# Designing a minibinder against a PqqD family protein

The target is a PqqD family protein from Colwelliaceae.

Target sequence: MLAQTNKYQLVSNVLFQKVDDETVILEPENGNYFTLDPVGTFMIENLQEGKSVGQVIELMNTKYEVSVEQVTTDLTELVSNMLAQNLMVEAN

Starting binder: SRALVRRLQRRLERVDAKFQKLVREAAPDDPDVLWLAAVYRLLKRHFHKLVREHDRLAANGGPREEIEDVEAQLANAVRIMAIMVDQEIAREAQ

A model of the two together, with the target as the first chain:
């Protein structure tokens, strides 16, 4: 579980391109890449605006009318995967 | 500018040639190449959509800032596509 006051940023050398409501992300040094669906794109965009985990959860809960439990799980999985792939860092 | 877009289109042609060769020479059903091809084709479709948007903005005297944003997105898409292809070629050579 991520602390609600934590903030996360994409690593500064990451390239990303929004395509409609989805995102392609590439780390250029190693060529690692993947896509984010519309929900993941929304989460990442708000984190990059400087919102904390708790703020993103609140926005997601309102926007998608989905339980706090489900949003917390989804955000935790996304951020954890990106941390493990060295695509994000904690910004606190 | 229209000159920048034409340069990016020519760069994409060169990247596309590398991409086509990579796909042609890959082992059948290689999951890494199949996934790369899916993402590459998504970006290529988006590039062509951005070219049409650039044409529309230029024809209608669209705001300079919107035109420059589309141009930046075109360049970014080609850059990502080029890196994807070059890195997969390097991985296949190992």
């Amino acid at each position: 579980m991520l602390a609600q006051t934590n903030k996360y940023q994409l690593v500064s050398n990451v390239l990303f391109q929004k395509v409609d409501d989805e995102t392609v992300i590439l780390e250029p040094e190693n060529g690692n890449y993947f896509t984010l669906d519309p929900v993941g794109t929304f989460m990442i965009e708000n984190l990059q605006e400087g919102k904390s985990v708790g703020q993103v959860i609140e926005l997601m809960n309102t926007k998608y009318e989905v339980s706090v439990e489900q949003v917390t799980t989804d955000l935790t999985e996304l951020v954890s995967n990106m941390l493990a792939q060295n695509l994000m860092v904690e910004a606190n | 500018s229209r000159a920048l877009v034409r340069r990016l289109q020519r760069r994409l042609e060169r990247v596309d040639a590398k991409f086509q060769k990579l796909v042609r020479e890959a082992a059948p059903d290689d999951p890494d190449v199949l996934w790369l091809a899916a993402v590459y084709r998504l970006l290529k479709r988006h590039f062509h959509k951005l070219v049409r948007e650039h044409d529309r903005l230029a024809a209608n005297g669209g705001p300079r800032e919107e035109i420059e944003d589309v141009e930046a997105q075109l360049a970014n898409a080609v850059r990502i596509m080029a890196i994807m292809v070059d890195q997969e070629i390097a991985r296949e050579a190992q």

All structures and binding outcomes here come from computational prediction, and none has been measured at the bench.

## Helix 2 near the target's V19

The first mutant, H46Q, ranks better than the starting design. On the binder's helix 2, H46 lies against the target's Q17 and V19 and hydrogen-bonds to the backbone of K18, whereas Q46 keeps only the V19 contact. The neighbours shift as well: binder A77 and I80 settle against target Q17, while L42 eases away from V19 and N76 gives up its hydrogen bond to Q17. Replacing the rigid ring may let helix 3 sit more closely on Q17, though the contacts do not establish the cause. H46Q is kept, and this becomes the baseline, the best design so far.

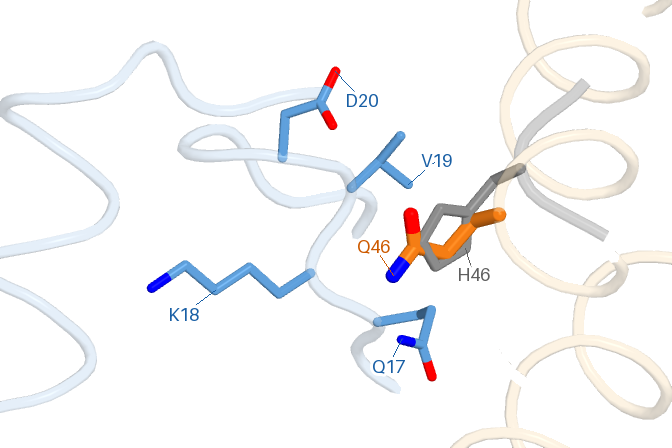
H46Q beside target Q17, K18, V19 and D20, with the old side chain in gray, the new one in orange and target residues in blue. Each close-up shows one of several predicted models, with close polar atoms joined by dashes; the description keeps to bonds found in a majority of the models.

## The nonpolar centre

L36M/L42W/I83M ranks far worse than the baseline. Before these changes, binder L36 makes a backbone hydrogen bond to the target's Y33, L42 only grazes V19, and I83 on helix 3 rests on L26 and P28. The mutant has no reliable predicted binding mode, so its new contacts cannot be read. A bulky indole or either flexible methionine could disturb the fit, and their effects cannot be separated.

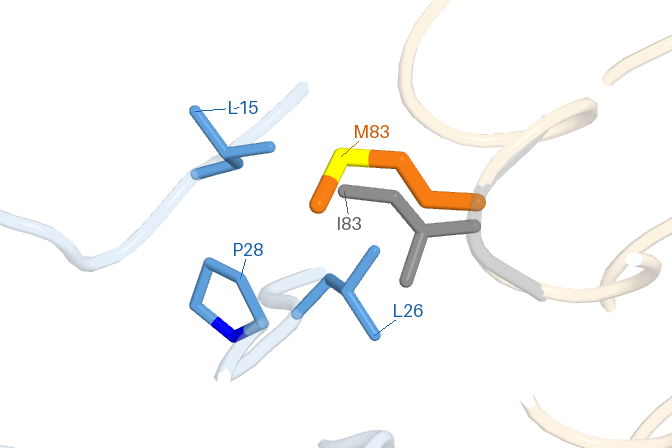
The I83M change, shown with target L15, L26 and P28.

On its own, I83G is expected to hurt greatly. The prediction no longer places the binder with confidence. Glycine removes the side chain that covers the target's L26 and P28, and it also tends to destabilize helices. Lost nonpolar packing, a looser helix 3, or both could account for the drop.

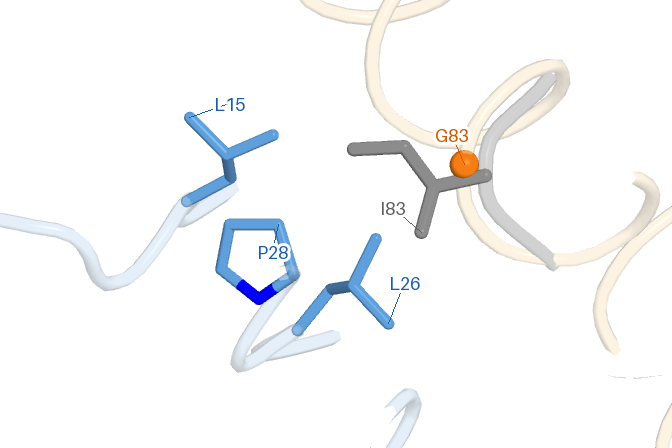
I83G, with the target's L15, L26 and P28 nearby.

L43Y, on helix 2, also ranks far below the baseline. Binder L43 nestles against Q17 and V24 on the target's strands, and with tyrosine there the complex has no dependable pose. A large, flat ring ending in a hydroxyl probably does not fit the space that leucine fills.

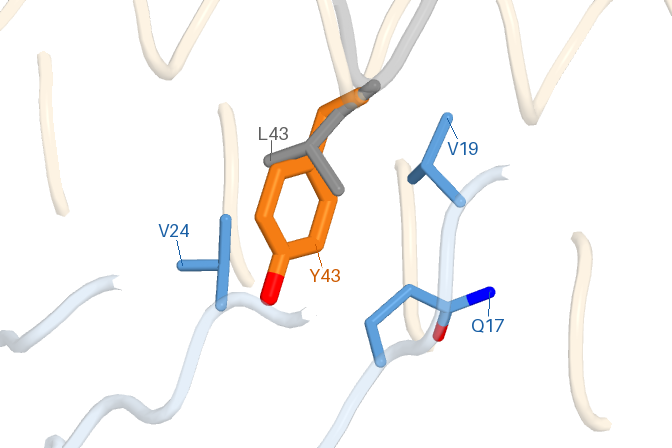
L43Y against target Q17, V19 and V24.

The more conservative L43M is likewise expected to hurt badly. Methionine is nonpolar and close to leucine in volume, yet the docking is again uncertain. This suggests that the site at the target's Q17 and V24 selects for shape as well as hydrophobicity, and that a longer, unbranched chain cannot stand in for leucine's forked tip.

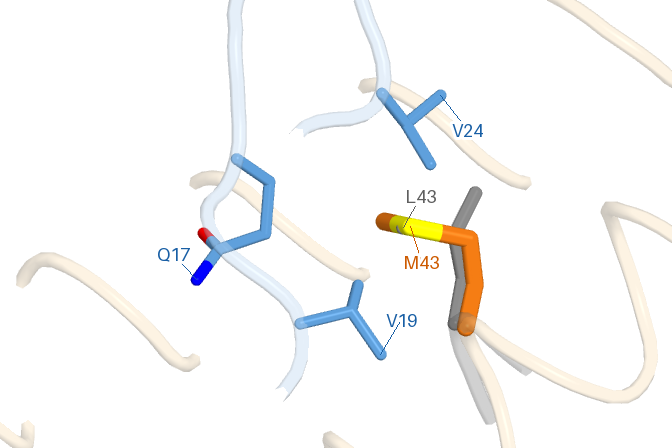
L43M alongside the target's Q17, V19 and V24.

With L43I/I80Y/I83F, the ranking falls steeply. Isoleucine moves the branch at binder position 43 closer to the backbone. Aromatic rings replace I80, which spans the target's L15, F16, Q17 and L26, and I83, which covers L26 and P28. No credible complex emerges. Crowding is a plausible reason, but no single change can be blamed, and the baseline still carries only H46Q.

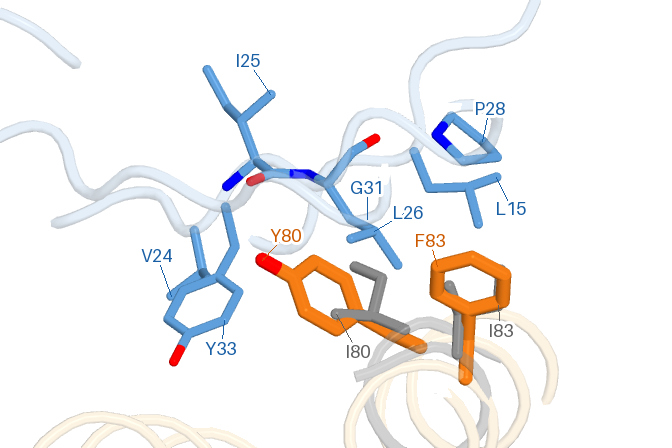
I80Y and I83F among target residues including L15, V24, L26, P28 and Y33.

## The edges of the interface

L42K ranks better. The binder's L42 makes little contact with target V19, whereas lysine reaches the target's E22 and forms a salt bridge. A long, charged side chain seems well suited to this spot beside an acidic residue, where leucine's nonpolar surface goes largely unused. L42K joins H46Q in the baseline.

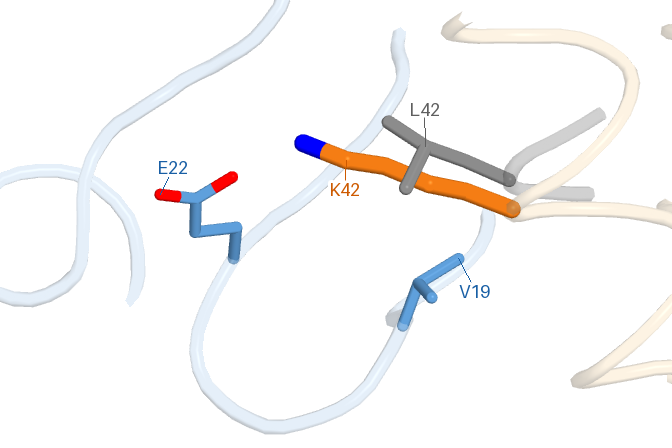
L42K with the target's V19 and E22.

N76Q leaves the ranking essentially unchanged. In the baseline, N76 on helix 3 only brushes the target's L15, F16 and Q17. Glutamine carries the same amide on a longer stem and leans on L15, but that contact brings no evident benefit. N76 stays.

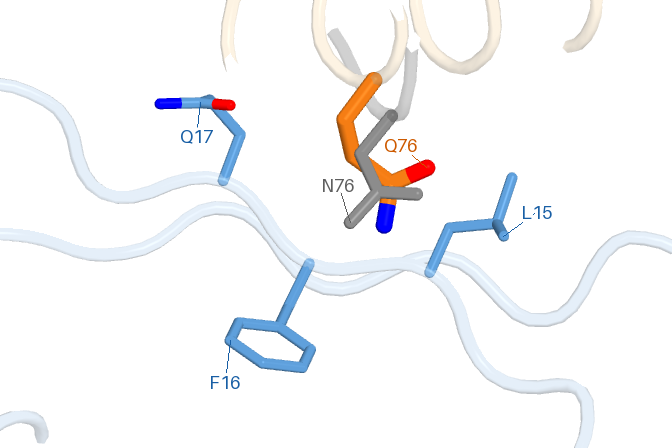
N76Q next to target L15, F16 and Q17.

R79K is expected to neither help nor hurt. Both side chains lie against the target's L15, presumably through their aliphatic stems, so arginine's guanidinium group appears dispensable. Elsewhere, binder W35 loses contact with target T35 at no apparent cost. The change is not carried forward.

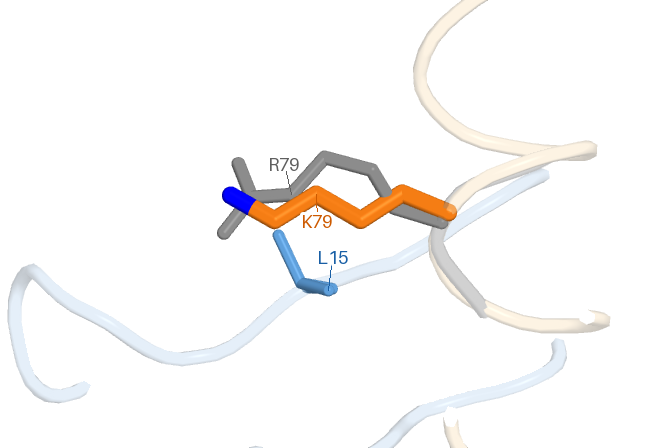
R79K beside the target's L15.

The mutant W35R/R79E/Q87F ranks above the baseline. On helix 2, W35 lies on the target's Y33 and T35, while R35 stays on Y33 and adds a hydrogen bond to its backbone. On helix 3, E79 keeps the contact with L15 despite the reversed charge, and F87 takes glutamine's place against the target's N30 and G31. Glycine leaves the backbone exposed, which could suit a flat ring, but this mutant cannot show which change is responsible. All three enter the baseline.

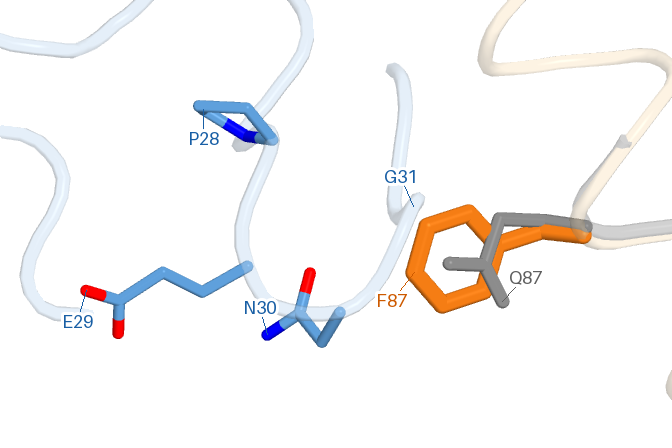
The Q87F change at target P28, E29, N30 and G31.

A82G makes no real difference to the ranking. Neither residue at this helix 3 position keeps a steady contact with the target, and A82 is retained. Since the helix tolerates glycine here, the damage from the neighbouring I83G more likely reflects lost packing than flexibility alone.

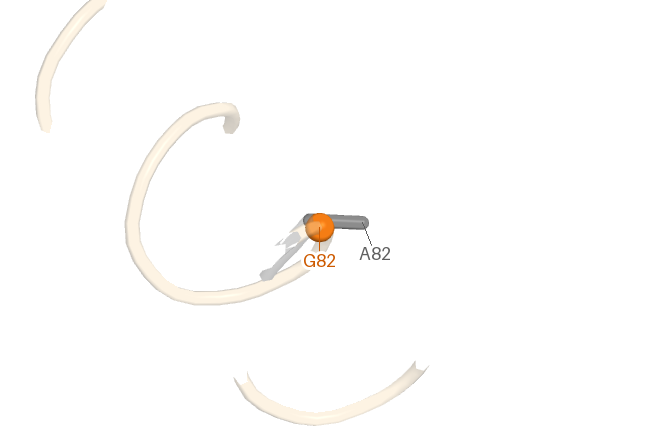
A82G, with no target residue near enough to be drawn.

Restoring tryptophan with R35W ranks level with the baseline. The binder trades its hydrogen bond to the backbone of target Y33 for contact with T35, and still rests on Y33. The two residues look interchangeable, so the earlier gain probably owes more to R79E, Q87F or their combination. R35 remains.

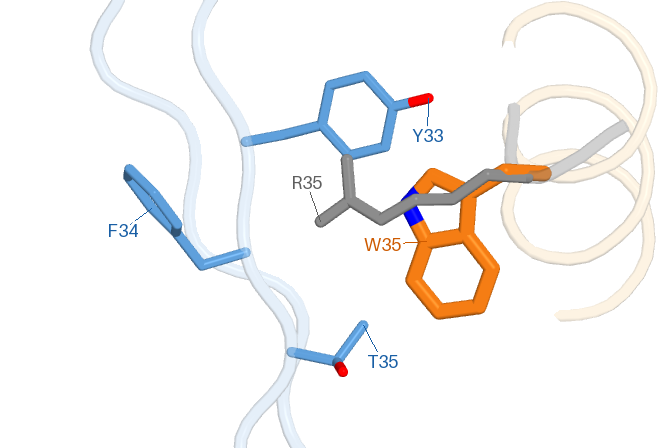
R35W with the target's Y33, F34 and T35.

For R14E/Q46H/E79K, the predicted effect is about neutral. Binder position 14, on helix 1, has no lasting target contact with either charge, and K79 touches L15 just as E79 does. H46 recovers its hydrogen bond to the backbone of target K18. Binder N76 again hydrogen-bonds to Q17 and the F16 backbone, K42 gains contact with V19, and A77 leaves Q17.

These extra hydrogen bonds do not raise the ranking, and none of the changes is kept. Glutamine's earlier advantage over histidine may depend on its surroundings, or the other changes may mask it. The tolerance of K79 also points toward F87 as the source of the W35R/R79E/Q87F gain, although Q87F is never tested alone.

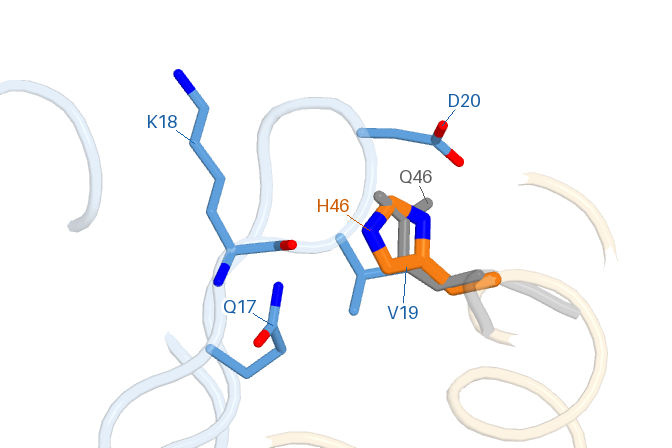
The Q46H change near target Q17, K18, V19 and D20.

## The patch around the target's L15 and L26

I80N ranks far worse. Binder I80 bridges the target's L15, F16, Q17 and L26, while asparagine reaches only L15 and L26. Helix 3 rearranges its contacts: N76 hydrogen-bonds to Q17 and the F16 backbone, and the A77 backbone bonds to Q17, but Q73 loses its hold on Q17 and E79 comes off L15. The likely cost is a polar amide sitting between leucines, for which the new hydrogen bonds do not compensate.

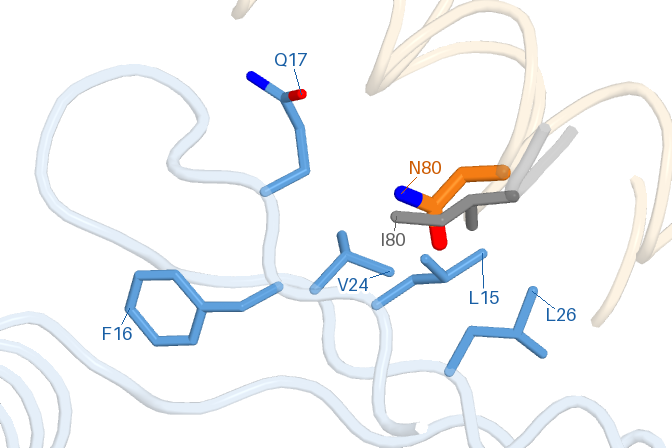
I80N amid target L15, F16, Q17, V24 and L26.

R35F/L43N/I80D is expected to hurt severely, and it yields no trustworthy pose. Phenylalanine cannot make arginine's side-chain hydrogen bond to the target's Y33 backbone, but tryptophan does without that too. The stronger suspects are L43N and I80D, which put an amide against target V24 and a charge against L15 and L26, where shedding water would be costly. Their individual contributions are unresolved.

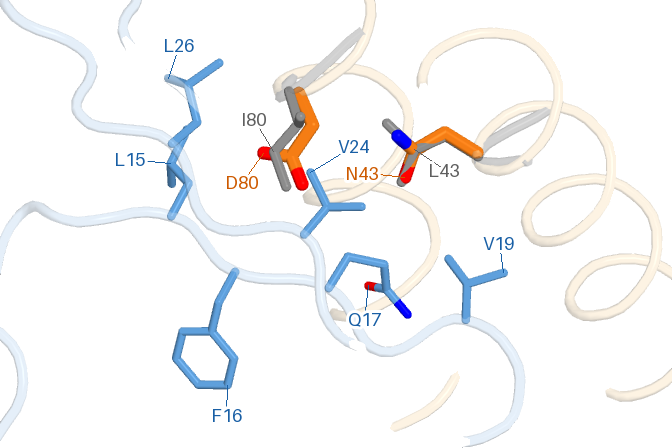
I80D and L43N, with the mutant laid onto the earlier design's pose, near target L15, Q17, V24 and L26.

I80W drops far down the ranking as well. Tryptophan is hydrophobic, but with it the binder finds no well-defined position on the target. The indole is probably too large for the space over the target's L15, F16, Q17 and L26. Taken with I80N, this suggests that position 80 needs both nonpolar character and roughly isoleucine's size.

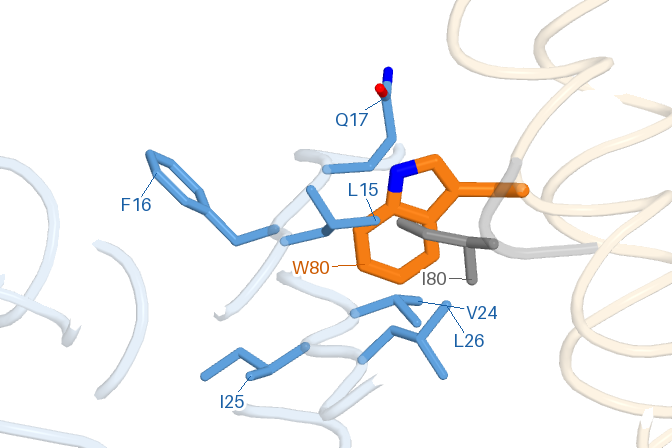
I80W at the target's L15, F16, Q17, V24, I25 and L26.

## Helix 2 along the target's V19, D20 and E22

K42M ranks about the same as the baseline. The salt bridge to target E22 disappears, and methionine instead lies against V19 and V24. The charge is therefore not essential to the prediction. What lysine and methionine share, and leucine lacks, may be the reach to engage the target by either route. K42 is kept.

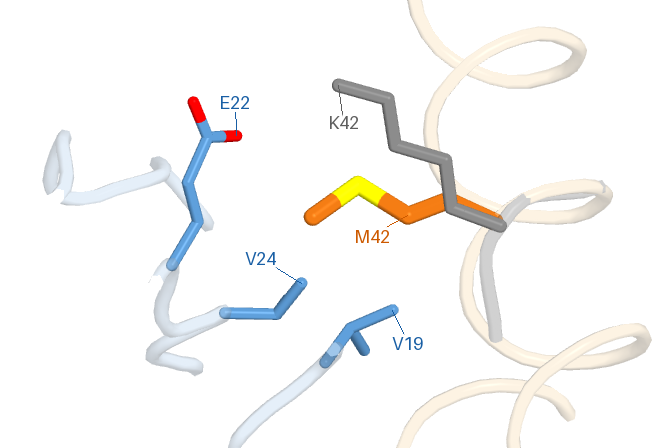
K42M with target V19, E22 and V24.

With K42R, the ranking again holds steady. Arginine preserves the salt bridge to the target's E22 and adds contact with V19, as does binder L43. The result fits a preference for long, flexible side chains at position 42, but gives no reason to replace lysine.

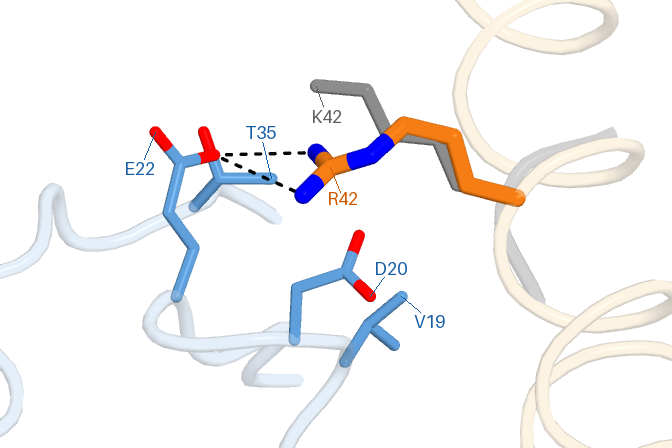
K42R near the target's V19, D20, E22 and T35.

Q46W is expected to have little effect. Glutamine touches only the target's V19, whereas tryptophan spreads over Q17, V19 and D20 and hydrogen-bonds to the K18 backbone. Binder K42 also gains contact with V19, but A77 loses Q17, as it does when histidine occupies position 46. Gains on helix 2 may be offset on helix 3, and Q46 stays.

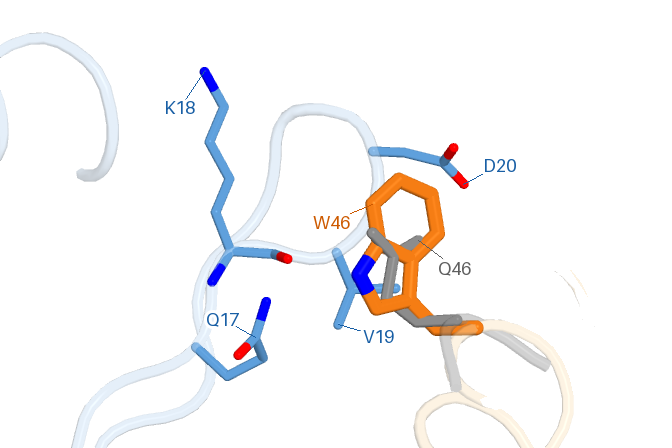
Q46W beside target Q17, K18, V19 and D20.

## The resulting design

The best design is W35R/L42K/H46Q/R79E/Q87F. It ranks far better than the starting binder, and its interface is predicted with confidence.

Final binder: SRALVRRLQRRLERVDAKFQKLVREAAPDDPDVLRLAAVYRKLKRQFHKLVREHDRLAANGGPREEIEDVEAQLANAVEIMAIMVDFEIAREAQ

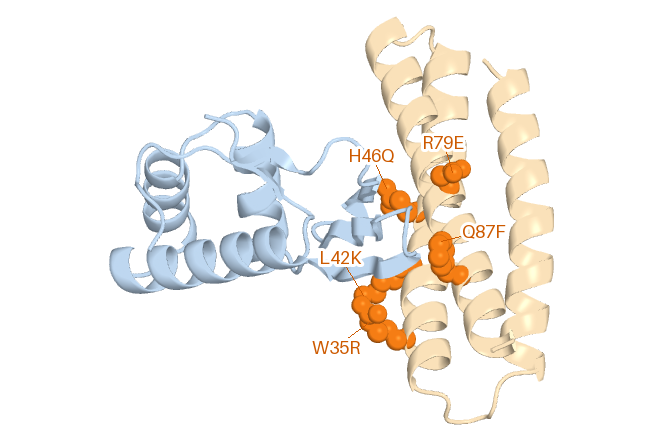
The whole final complex, with the target in pale blue, the binder in pale orange and the side chains that differ from the start as orange spheres.

## What this target wants from a binder

The predictions favor a closely fitted core of branched, nonpolar side chains on helices 2 and 3. Binder L43 sits on the target's Q17 and V24, I80 on L15, F16, Q17 and L26, and I83 on L26 and P28. Every mutant that alters one of these ranks far worse, so all three are best left as they are. Binder V39 and M84 extend this surface to the target's Y33, though neither is varied.

The edges allow more choice. Position 42 favors a long side chain, either lysine or arginine pairing with target E22, or methionine lying on V19 and V24. Position 46 does well with glutamine or tryptophan against V19, and position 35 with arginine or tryptophan on Y33. Position 79 accepts either charge on a stem that can touch L15. Phenylalanine at 87, over the target's N30 and G31, is worth keeping, although its benefit is inferred. The modelled complex also has untested polar contacts: salt bridges from binder R45 and K49 to target D20, and hydrogen bonds from Q73 to Q17 and from L36 to Y33 through the backbone.

The predictions argue against aromatic bulk at 43 or 80, polar groups in the core, and removing the side chain at 83. Even methionine is a poor substitute at 43. Extra contacts or hydrogen bonds at the edges often leave the ranking unchanged, and should not be bought at the expense of the core's fit.